Recognition of a Sulfobacillus phosphoglycerate mutase by a nanobody

A surface that mixes oily and charged groups poses a double problem: a binder must cover the hydrocarbon without stranding polar atoms away from water. This site on phosphoglycerate mutase from Sulfobacillus is such a surface, with aromatic and aliphatic side chains lying among arginines, carboxylates and exposed loop backbone. The binder is a nanobody, numbered sequentially along its chain rather than by an antibody scheme. All structures and binding effects described here are computed, not measured.

Target sequence: MTALRGKRLWVMRHGRPDLPDNPFFMTRETFNRFLEAYDAAGLSDREKDRLRRLYEGYPRPDLVVTSDLPRARETAELFARSAPIIEDPVFREIPVRLPDVPTWFLSRLWPGEIWWGYLRFAWFYDIPPEGQKKSLERAQTAIGKLEQYQSDVPNLAVVSHSGFLLVLIDQLQRAGRIRGRRLPHIGFGLPTDYIWQ

Starting nanobody: QVQLVESGGRLVQTGGSLRLSCAASGDLSNILEMGWFRQAPGKEREFVAAIRLSKESGYYADSVAGRFTISRDNAKNTVALQMNSLKPEDTAIYYCAANASEPLFFFTEYWGQGTQVTVSS

The two are predicted to dock like this:
């Protein structure tokens, strides 16, 4: 606890994933396949160049911890510069899935906003793959790991995902463990810093 | 919040060309892509073209492939649609759209007011 006081934690969402075509045309039938493509995607060369320029304005970390998904790992490689990187699936995004229902029935009656609303509802009511309870449990596991990593270095960075970062940072702030911006930035690749208390 | 403003719609003859522009303002840091949709009278709105902010090239509906080109100006946060070899079937209100990636794969869609394109025979 007090061994961490004054140390700096950088958190950031991954850069823009290099997705296949047709996200505007995504139907309910193809959404789960889109999620698979999203998880497989890394960063384009253009996005990597943007992030290199962005990160020139930030201090070098001593250690970077990252989700093992390609979009996060590739972002971590750009932020780390020469620092070591640890990949850990505990920092993955909150997984989501739309239910498997007959496509002929829902494709014509179901506006996209209802799909997105369903995902938030499923999270709140603990519907698989990972609801609110499991997200909080995973966040507590991640906090324990972050404390171990931070004890070794004065400047730690975490590359993760927008949904999980919100849960993680909220838990750390509610516990009084860190001080900083109430909400981390959710822009692609944009760092937010916190200080351990 | 993101605001989109289209310009460039007008009357043109069959075979002609037209360039539409969409200016984006506000916080664009979580925008994945920007694009164009169109709606002809009595028809459903349909996809025309989109460009991902992570890429230099766009993708297109089959009905416009080879004739339309989407491009972007990073310095001005604008997206343009160059429309060549226009046909009467291209007559529609053209809408600029942007897709923002929110937590838990919630996507906020931003829409412009639309600009009228009319292609005369």
């Amino acid at each position: 606890m007090t061994a961490l006081r004054g140390k700096r934690l950088w958190v950031m969402r991954h850069g823009r994933p290099d997705l296949p075509d047709n996200p505007f045309f995504m139907t309910r039938e193809t959404f789960n396949r889109f999620l698979e493509a999203y998880d497989a995607a890394g960063l384009s060369d253009r996005e990597k160049d943007r992030l290199r320029r962005l990160y020139e304005g930030y201090p070098r970390p001593d250690l970077v911890v990252t989700s093992d998904l390609p979009r996060a790992r590739e972002t971590a490689e750009l932020f780390a510069r020469s620092a070591p990187i640890i990949e850990d699936p505990v920092f993955r995004e909150i997984p989501v899935r739309l239910p498997d229902v007959p496509t002929w029935f829902l494709s014509r009656l179901w506006p996209g906003e209802i799909w997105w609303g369903y995902l938030r509802f499923a999270w709140f009511y603990d519907i698989p793959p990972e609801g609110q309870k499991k997200s909080l449990e995973r966040a507590q596991t991640a906090i324990g790991k972050l404390e171990q990593y931070q004890s070794d270095v004065p400047n730690l960075a975490v590359v993760s995902h927008s949904g999980f970062l919100l849960v993680l940072i909220d838990q750390l702030q509610r516990a009084g463990r860190i001080r900083g911006r109430r909400l981390p930035h959710i822009g692609f690749g944009l760092p937010t810093d916190y200080i351990w208390q | 919040q993101v605001q989109l403003v289209e310009s460039g719609g007008r009357l043109v003859q069959t075979g002609g060309s037209l360039r539409l522009s969409c200016a984006a303002s506000g916080d664009l840091s979580n925008i994945l892509e920007m694009g164009w949709f169109r709606q002809a009278p009595g028809k459903e709105r349909e996809f025309v073209a989109a460009i991902r902010l992570s890429k230099e090239s766009g993708y297109y509906a089959d009905s416009v492939a080879g004739r339309f080109t989407i491009s972007r100006d990073n310095a001005k946060n604008t997206v343009a649609l160059q429309m060549n070899s226009l046909k009467p079937e291209d007559t529609a209100i053209y809408y600029c759209a942007a897709n923002a990636s929110e937590p838990l794969f919630f996507f906020t869609e931003y829409w412009g007011q639309g600009t009228q394109v009319t292609v005369s025979s």

1. The first design combines L104G and F105L in the binder's CDR3 and is predicted to bind far more weakly than the start. Originally L104 rests against target I94 and W123, and F105 against target L35, Y38 and V96. The variant has no reliable pose. Both edits remove nonpolar surface, a plausible cause, but their shares cannot be separated.

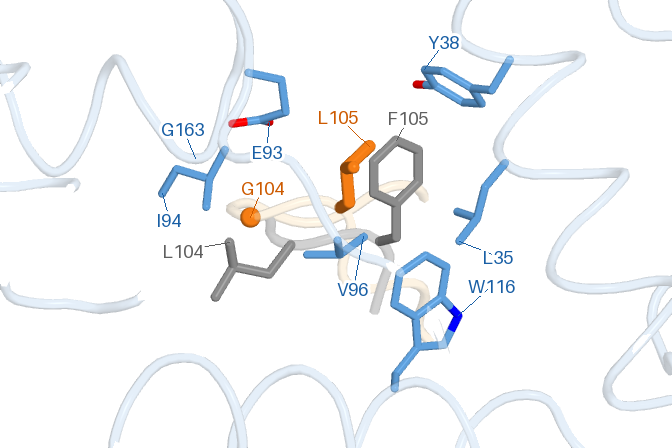
Binder edits L104G and F105L near target Y38, I94 and V96, with old side chains gray, new ones orange and target residues blue. Dashes in these pictures mark polar contacts in a single prediction; only those that persist from model to model count as bonds in the text.

2. L104R alone brings a large predicted loss. The arginine still reaches target W123 but gives up I94, and binder F106 loses target R120. A long, charged side chain is probably a poor substitute for leucine on this greasy patch.

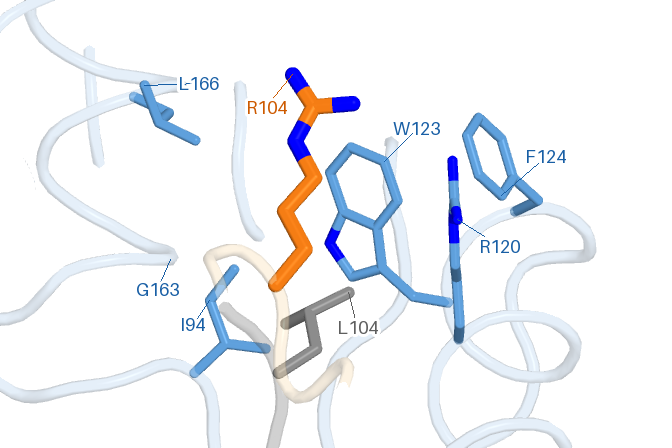
L104R with target I94, R120 and W123.

3. With E56D in CDR2 and F106P in CDR3, the design is much less likely to bind, by the model. In the start, E56 forms a salt bridge with target R46, and F106 lies against target W116 and R120. No dependable pose remains. Aspartate shortens the acid's reach and proline restricts the backbone, and either could matter.

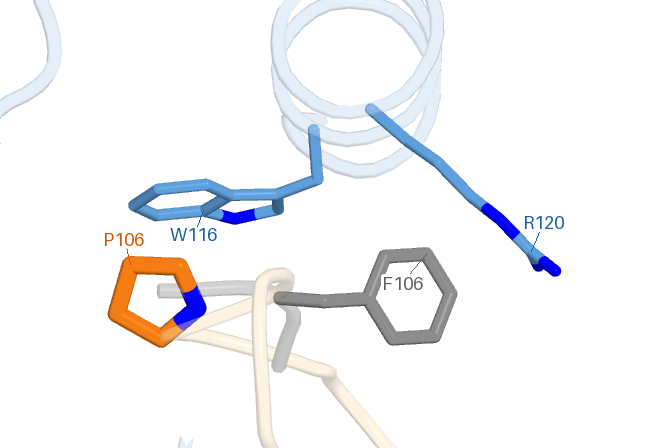
F106P with target W116 and R120.

4. Pairing N30L in CDR1 with F107L in CDR3 is predicted to weaken binding. Position 30 goes from a glancing contact to resting on target I186. Position 107 keeps target F34 but exchanges W116 for M26. Losing an aromatic partner for the tryptophan may be the cost, although neither edit is tested alone.

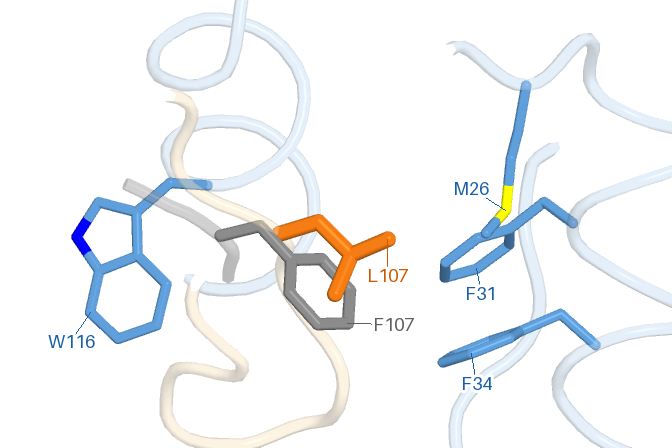
F107L with target M26, F34 and W116.

5. The modelled interface deteriorates sharply with A98G and P103N, both in CDR3. A98 only grazes target F24, whereas P103 nestles against target S162, L166 and I186 and makes a backbone hydrogen bond to R120. The variant cannot be placed with confidence. Both edits add flexibility, which may unsettle the loop.

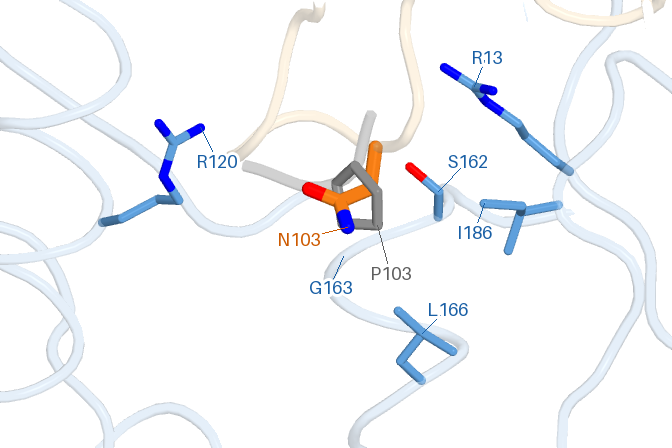
P103N with target R120, S162, L166 and I186.

6. E33Q in CDR1 and F106G in CDR3 together are predicted to strengthen binding, and this design becomes the current lead. Where E33 only brushed the target's P23 and F24, Q33 settles against F24. G106 gives up most of the contact with target W116 and R120, while binder F107 gains target M26. Binder L32 loses target P17, and binder K55 loses a hydrogen bond to target L19. A neutral amide may suit the aromatic ring better than a carboxylate, and glycine may let CDR3 adjust, but the credit belongs to the pair.

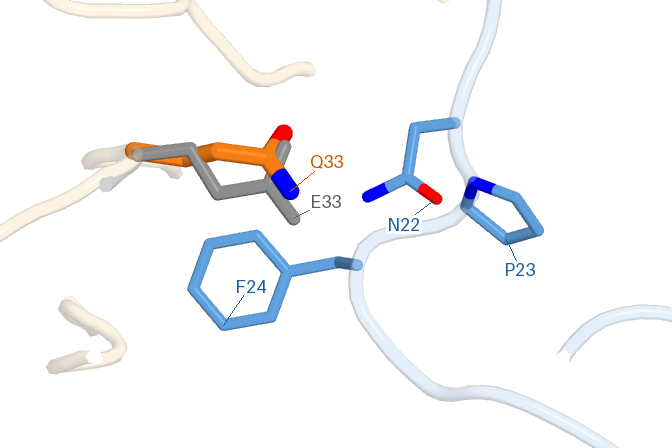
E33Q with target N22, P23 and F24.

7. Adding M34K in CDR1 and F105L to the current lead gives a large predicted loss. M34 scarcely meets target F24, but F105 is surrounded by target F31, L35, Y38, E93 and V96. No convincing pose is found. Leucine may underfill that pocket, or lysine may disturb a position that usually faces the nanobody's core.

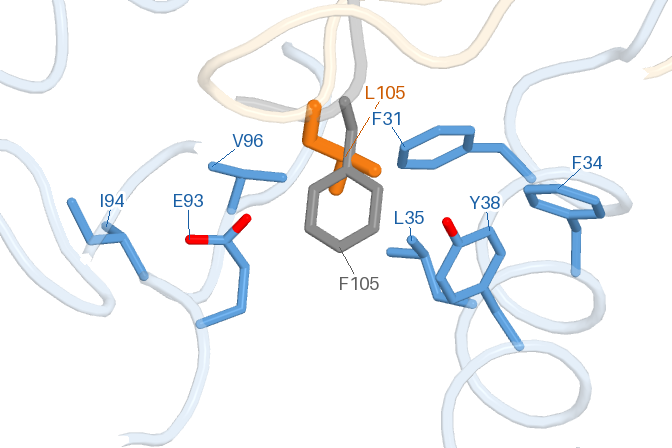
F105L with target F31, L35, Y38, E93 and V96.

8. S101L, in CDR3, is predicted to weaken binding greatly. The serine hydrogen-bonds to target R13 through both side chain and backbone, and touches F188. Leucine keeps the backbone bond but meets target Y38 instead of F188. In CDR1, N30 gains a bond to target R13, while L28 and S29 lose their backbone bonds to target R16 and F188. The extra bulk appears to displace the neighbouring loop.

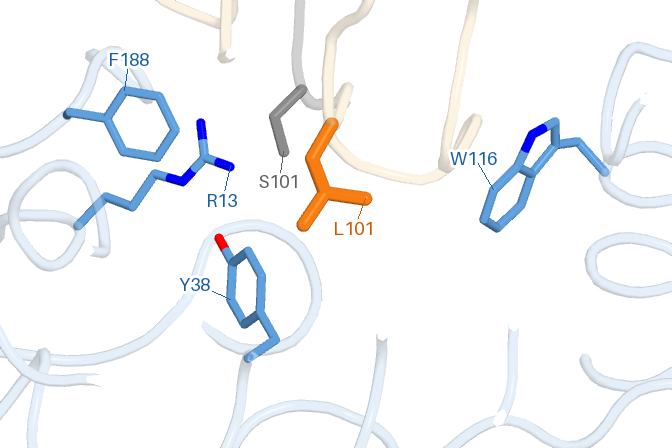
S101L with target R13, Y38 and F188.

9. N30T leaves predicted binding essentially unchanged, and the current lead stays. Threonine rests on target I186, which asparagine only skimmed, and binder K55 regains its bond to the backbone of target L19. These added contacts bring no evident benefit.

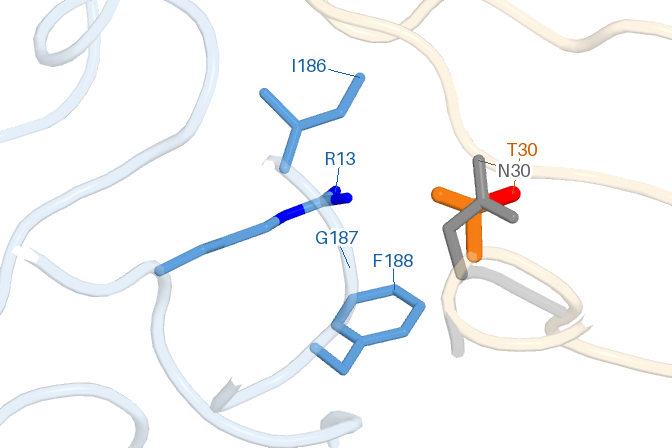
N30T with target R13, I186, G187 and F188.

10. F105K makes the design far less likely to bind, by the model. The ring's contacts with target F31, L35, Y38, E93 and V96 give way to no trustworthy pose. Although E93 offers an opposite charge, the pocket is mostly nonpolar, and burying lysine there is probably costly.

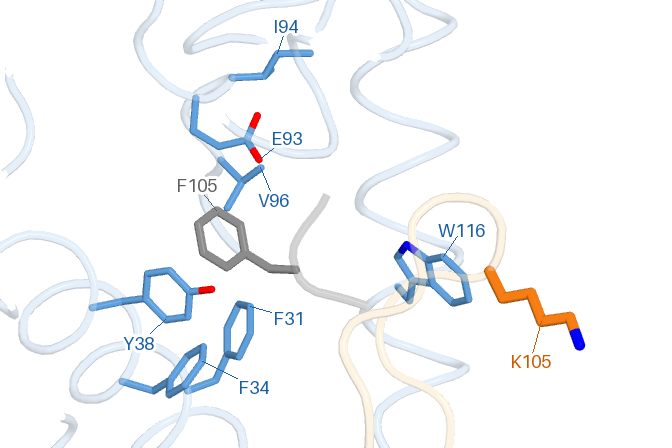
F105K, laid onto the earlier design's pose, with target F31, Y38, E93 and V96.

11. With S101I, the modelled interface deteriorates severely. Isoleucine leans on target F34 and Y38, abandoning serine's bonds to R13 and its contact with F188. Binder L28 and S29 again lose their backbone bonds, and binder K55 switches its salt bridge from target D18 to D21. Taken with S101L, this suggests that the position needs a small polar side chain.

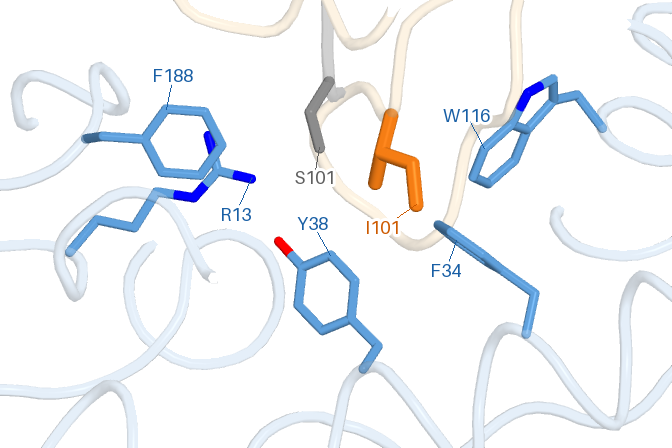
S101I with target R13, F34, Y38 and F188.

12. S54A, in CDR2, makes no appreciable difference to predicted binding and is not carried forward. The hydrogen bond to target S44 comes from the binder's backbone, so alanine keeps it. The hydroxyl seems dispensable.

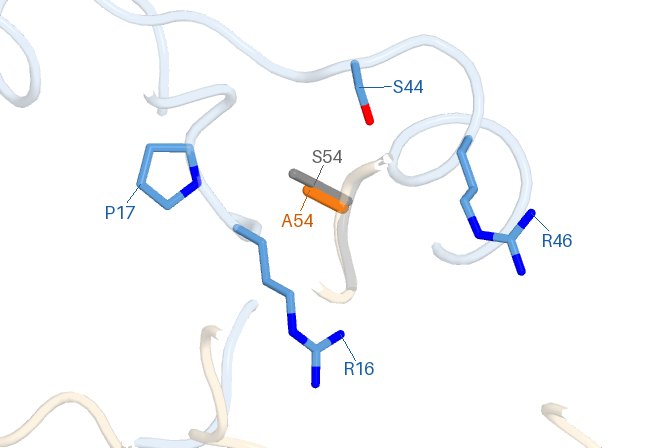
S54A with target R16, S44 and R46.

13. N99Q, in CDR3, yields a predicted gain and becomes the current lead. Both amides lie against target F24 and hydrogen-bond to its backbone. Elsewhere, binder K55 recovers its bond to target L19, while binder E109 comes near the like-charged target E113. The longer side chain may allow an easier fit, but the contacts do not clearly explain the gain.

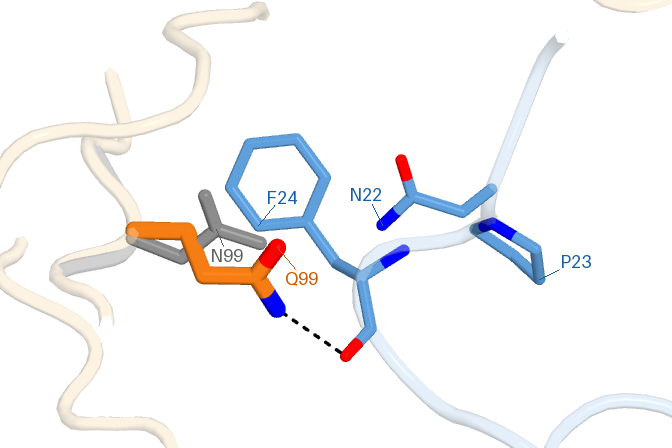
N99Q with target N22, P23 and F24.

14. A design carrying E56P and Y59V, both in CDR2, is predicted to bind much more weakly. Proline cannot keep the salt bridge to target R46 and hardly reaches that residue. Valine makes no steady contact, whereas tyrosine lay against target D21 and bonded to the backbone of N22. The binder also loses contacts with target L19, F24 and F25. Two polar attachments vanish together, so neither edit can be singled out.

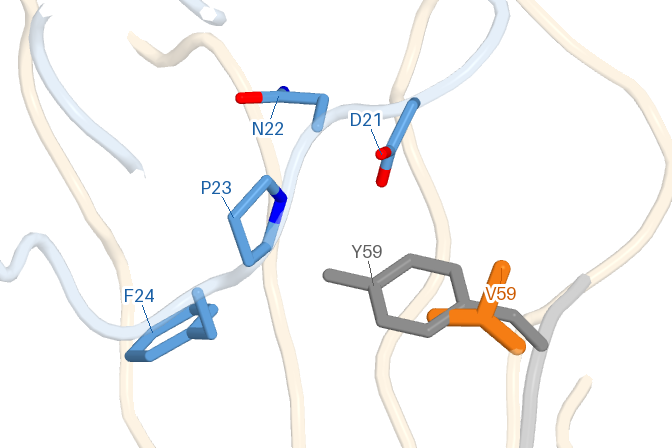
Y59V with target D21, N22, P23 and F24.

15. A large predicted loss follows E102T in CDR3. Glutamate lies along target W116, while threonine only grazes target R120 and S162. Binder S101 loses its backbone bond to target R13 and its contact with F188, and binder P103 loses its bond to W116. New contacts from binder F105 and F107 do not compensate, and the loop appears to have shifted.

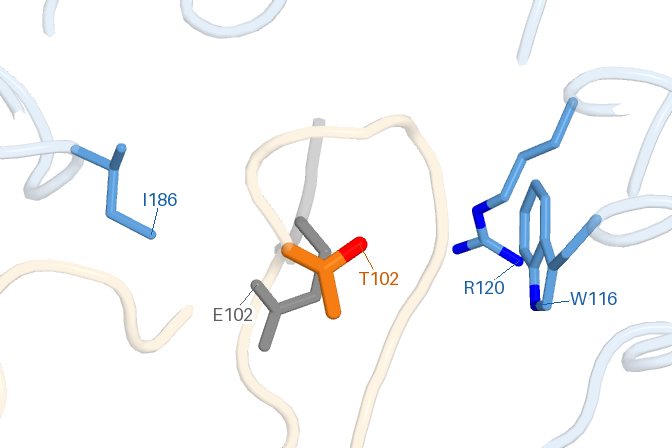
E102T with target W116, R120 and I186.

16. E102P is also predicted to weaken binding greatly. Proline makes only faint contact with target R13, W116 and S162. Binder P103 again loses its bond to W116, along with its contact with S162, and binder L104 loses target R120. Both replacements are shorter than glutamate and uncharged, so its reach, its charge or its backbone preferences could be what holds the loop in place.

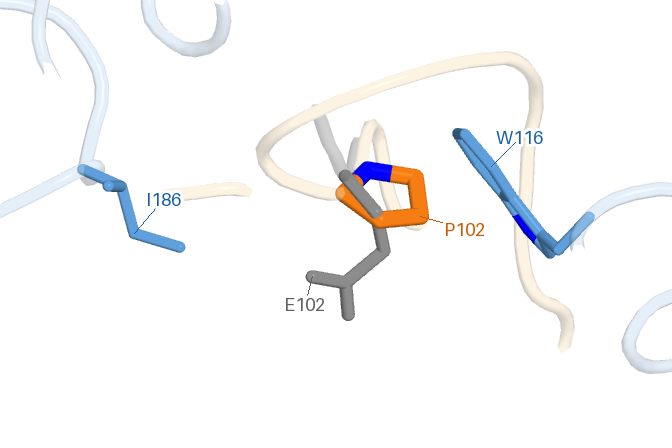
E102P with target W116 and I186.

17. With R52Y in CDR2, the design is predicted to bind more tightly and becomes the current lead. Like arginine, tyrosine lies against target L19 and hydrogen-bonds to the backbone of P20. Binder F47 and Y59 gain target P23, and binder S54 gains target R16, while binder A50 loses target F24. A rigid, neutral ring may cover the leucine better while still supplying a hydrogen-bond donor.

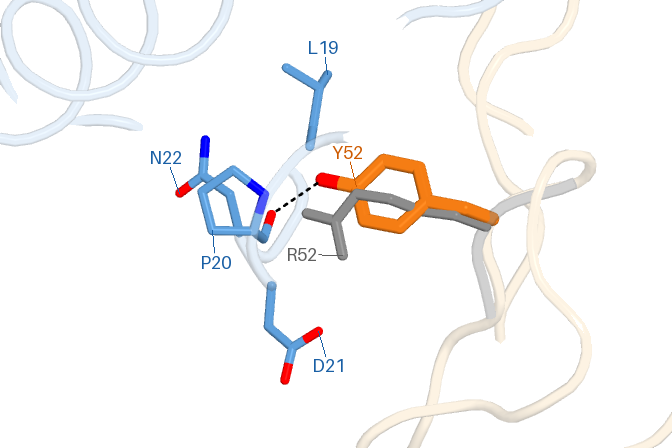
R52Y with target L19, P20, D21 and N22.

The best design overall carries E33Q, R52Y, N99Q and F106G. It is predicted to bind far more tightly than the start, with a confidently modelled interface.

Final nanobody: QVQLVESGGRLVQTGGSLRLSCAASGDLSNILQMGWFRQAPGKEREFVAAIYLSKESGYYADSVAGRFTISRDNAKNTVALQMNSLKPEDTAIYYCAAQASEPLFGFTEYWGQGTQVTVSS

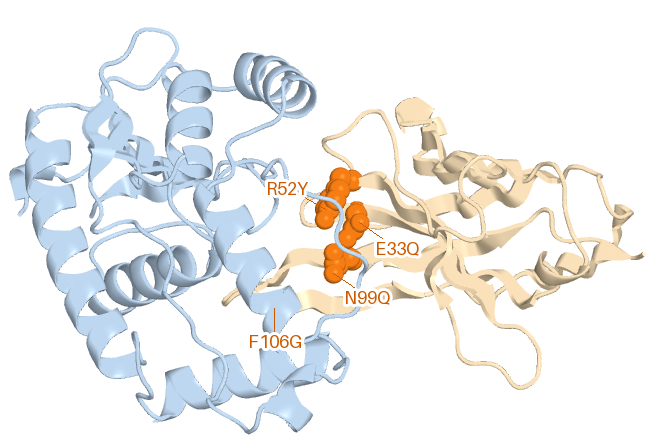
The final complex, with the target pale blue, the binder pale orange and side chains that differ from the start shown as orange spheres.

The predictions favor a binder whose CDR3 fills the target's nonpolar hollows: phenylalanine at 105 among F31, L35, Y38 and V96, and leucine at 104 against I94 and W123. They also favor keeping P103 and F107, though these are changed only in paired edits. Just before the hydrophobic stretch, serine is preferred at 101, bonded to target R13, and glutamate at 102, alongside target W116. The binder's CDR1 backbone adds hydrogen bonds to target R16 and F188.

Along the target loop from L19 to F24, the model prefers neutral side chains that can both make close contact and hydrogen-bond to backbone: tyrosine at 52, glutamine at 99 and, on paired evidence, glutamine at 33 and tyrosine at 59. Binder K55 and E56 retain salt bridges to target D18 and R46. Position 30 tolerates threonine, 54 tolerates alanine, and 106 can be glycine, at least together with Q33. The predictions argue against positive charge at 104 or 105, bulky aliphatic groups at 101, and threonine or proline at 102.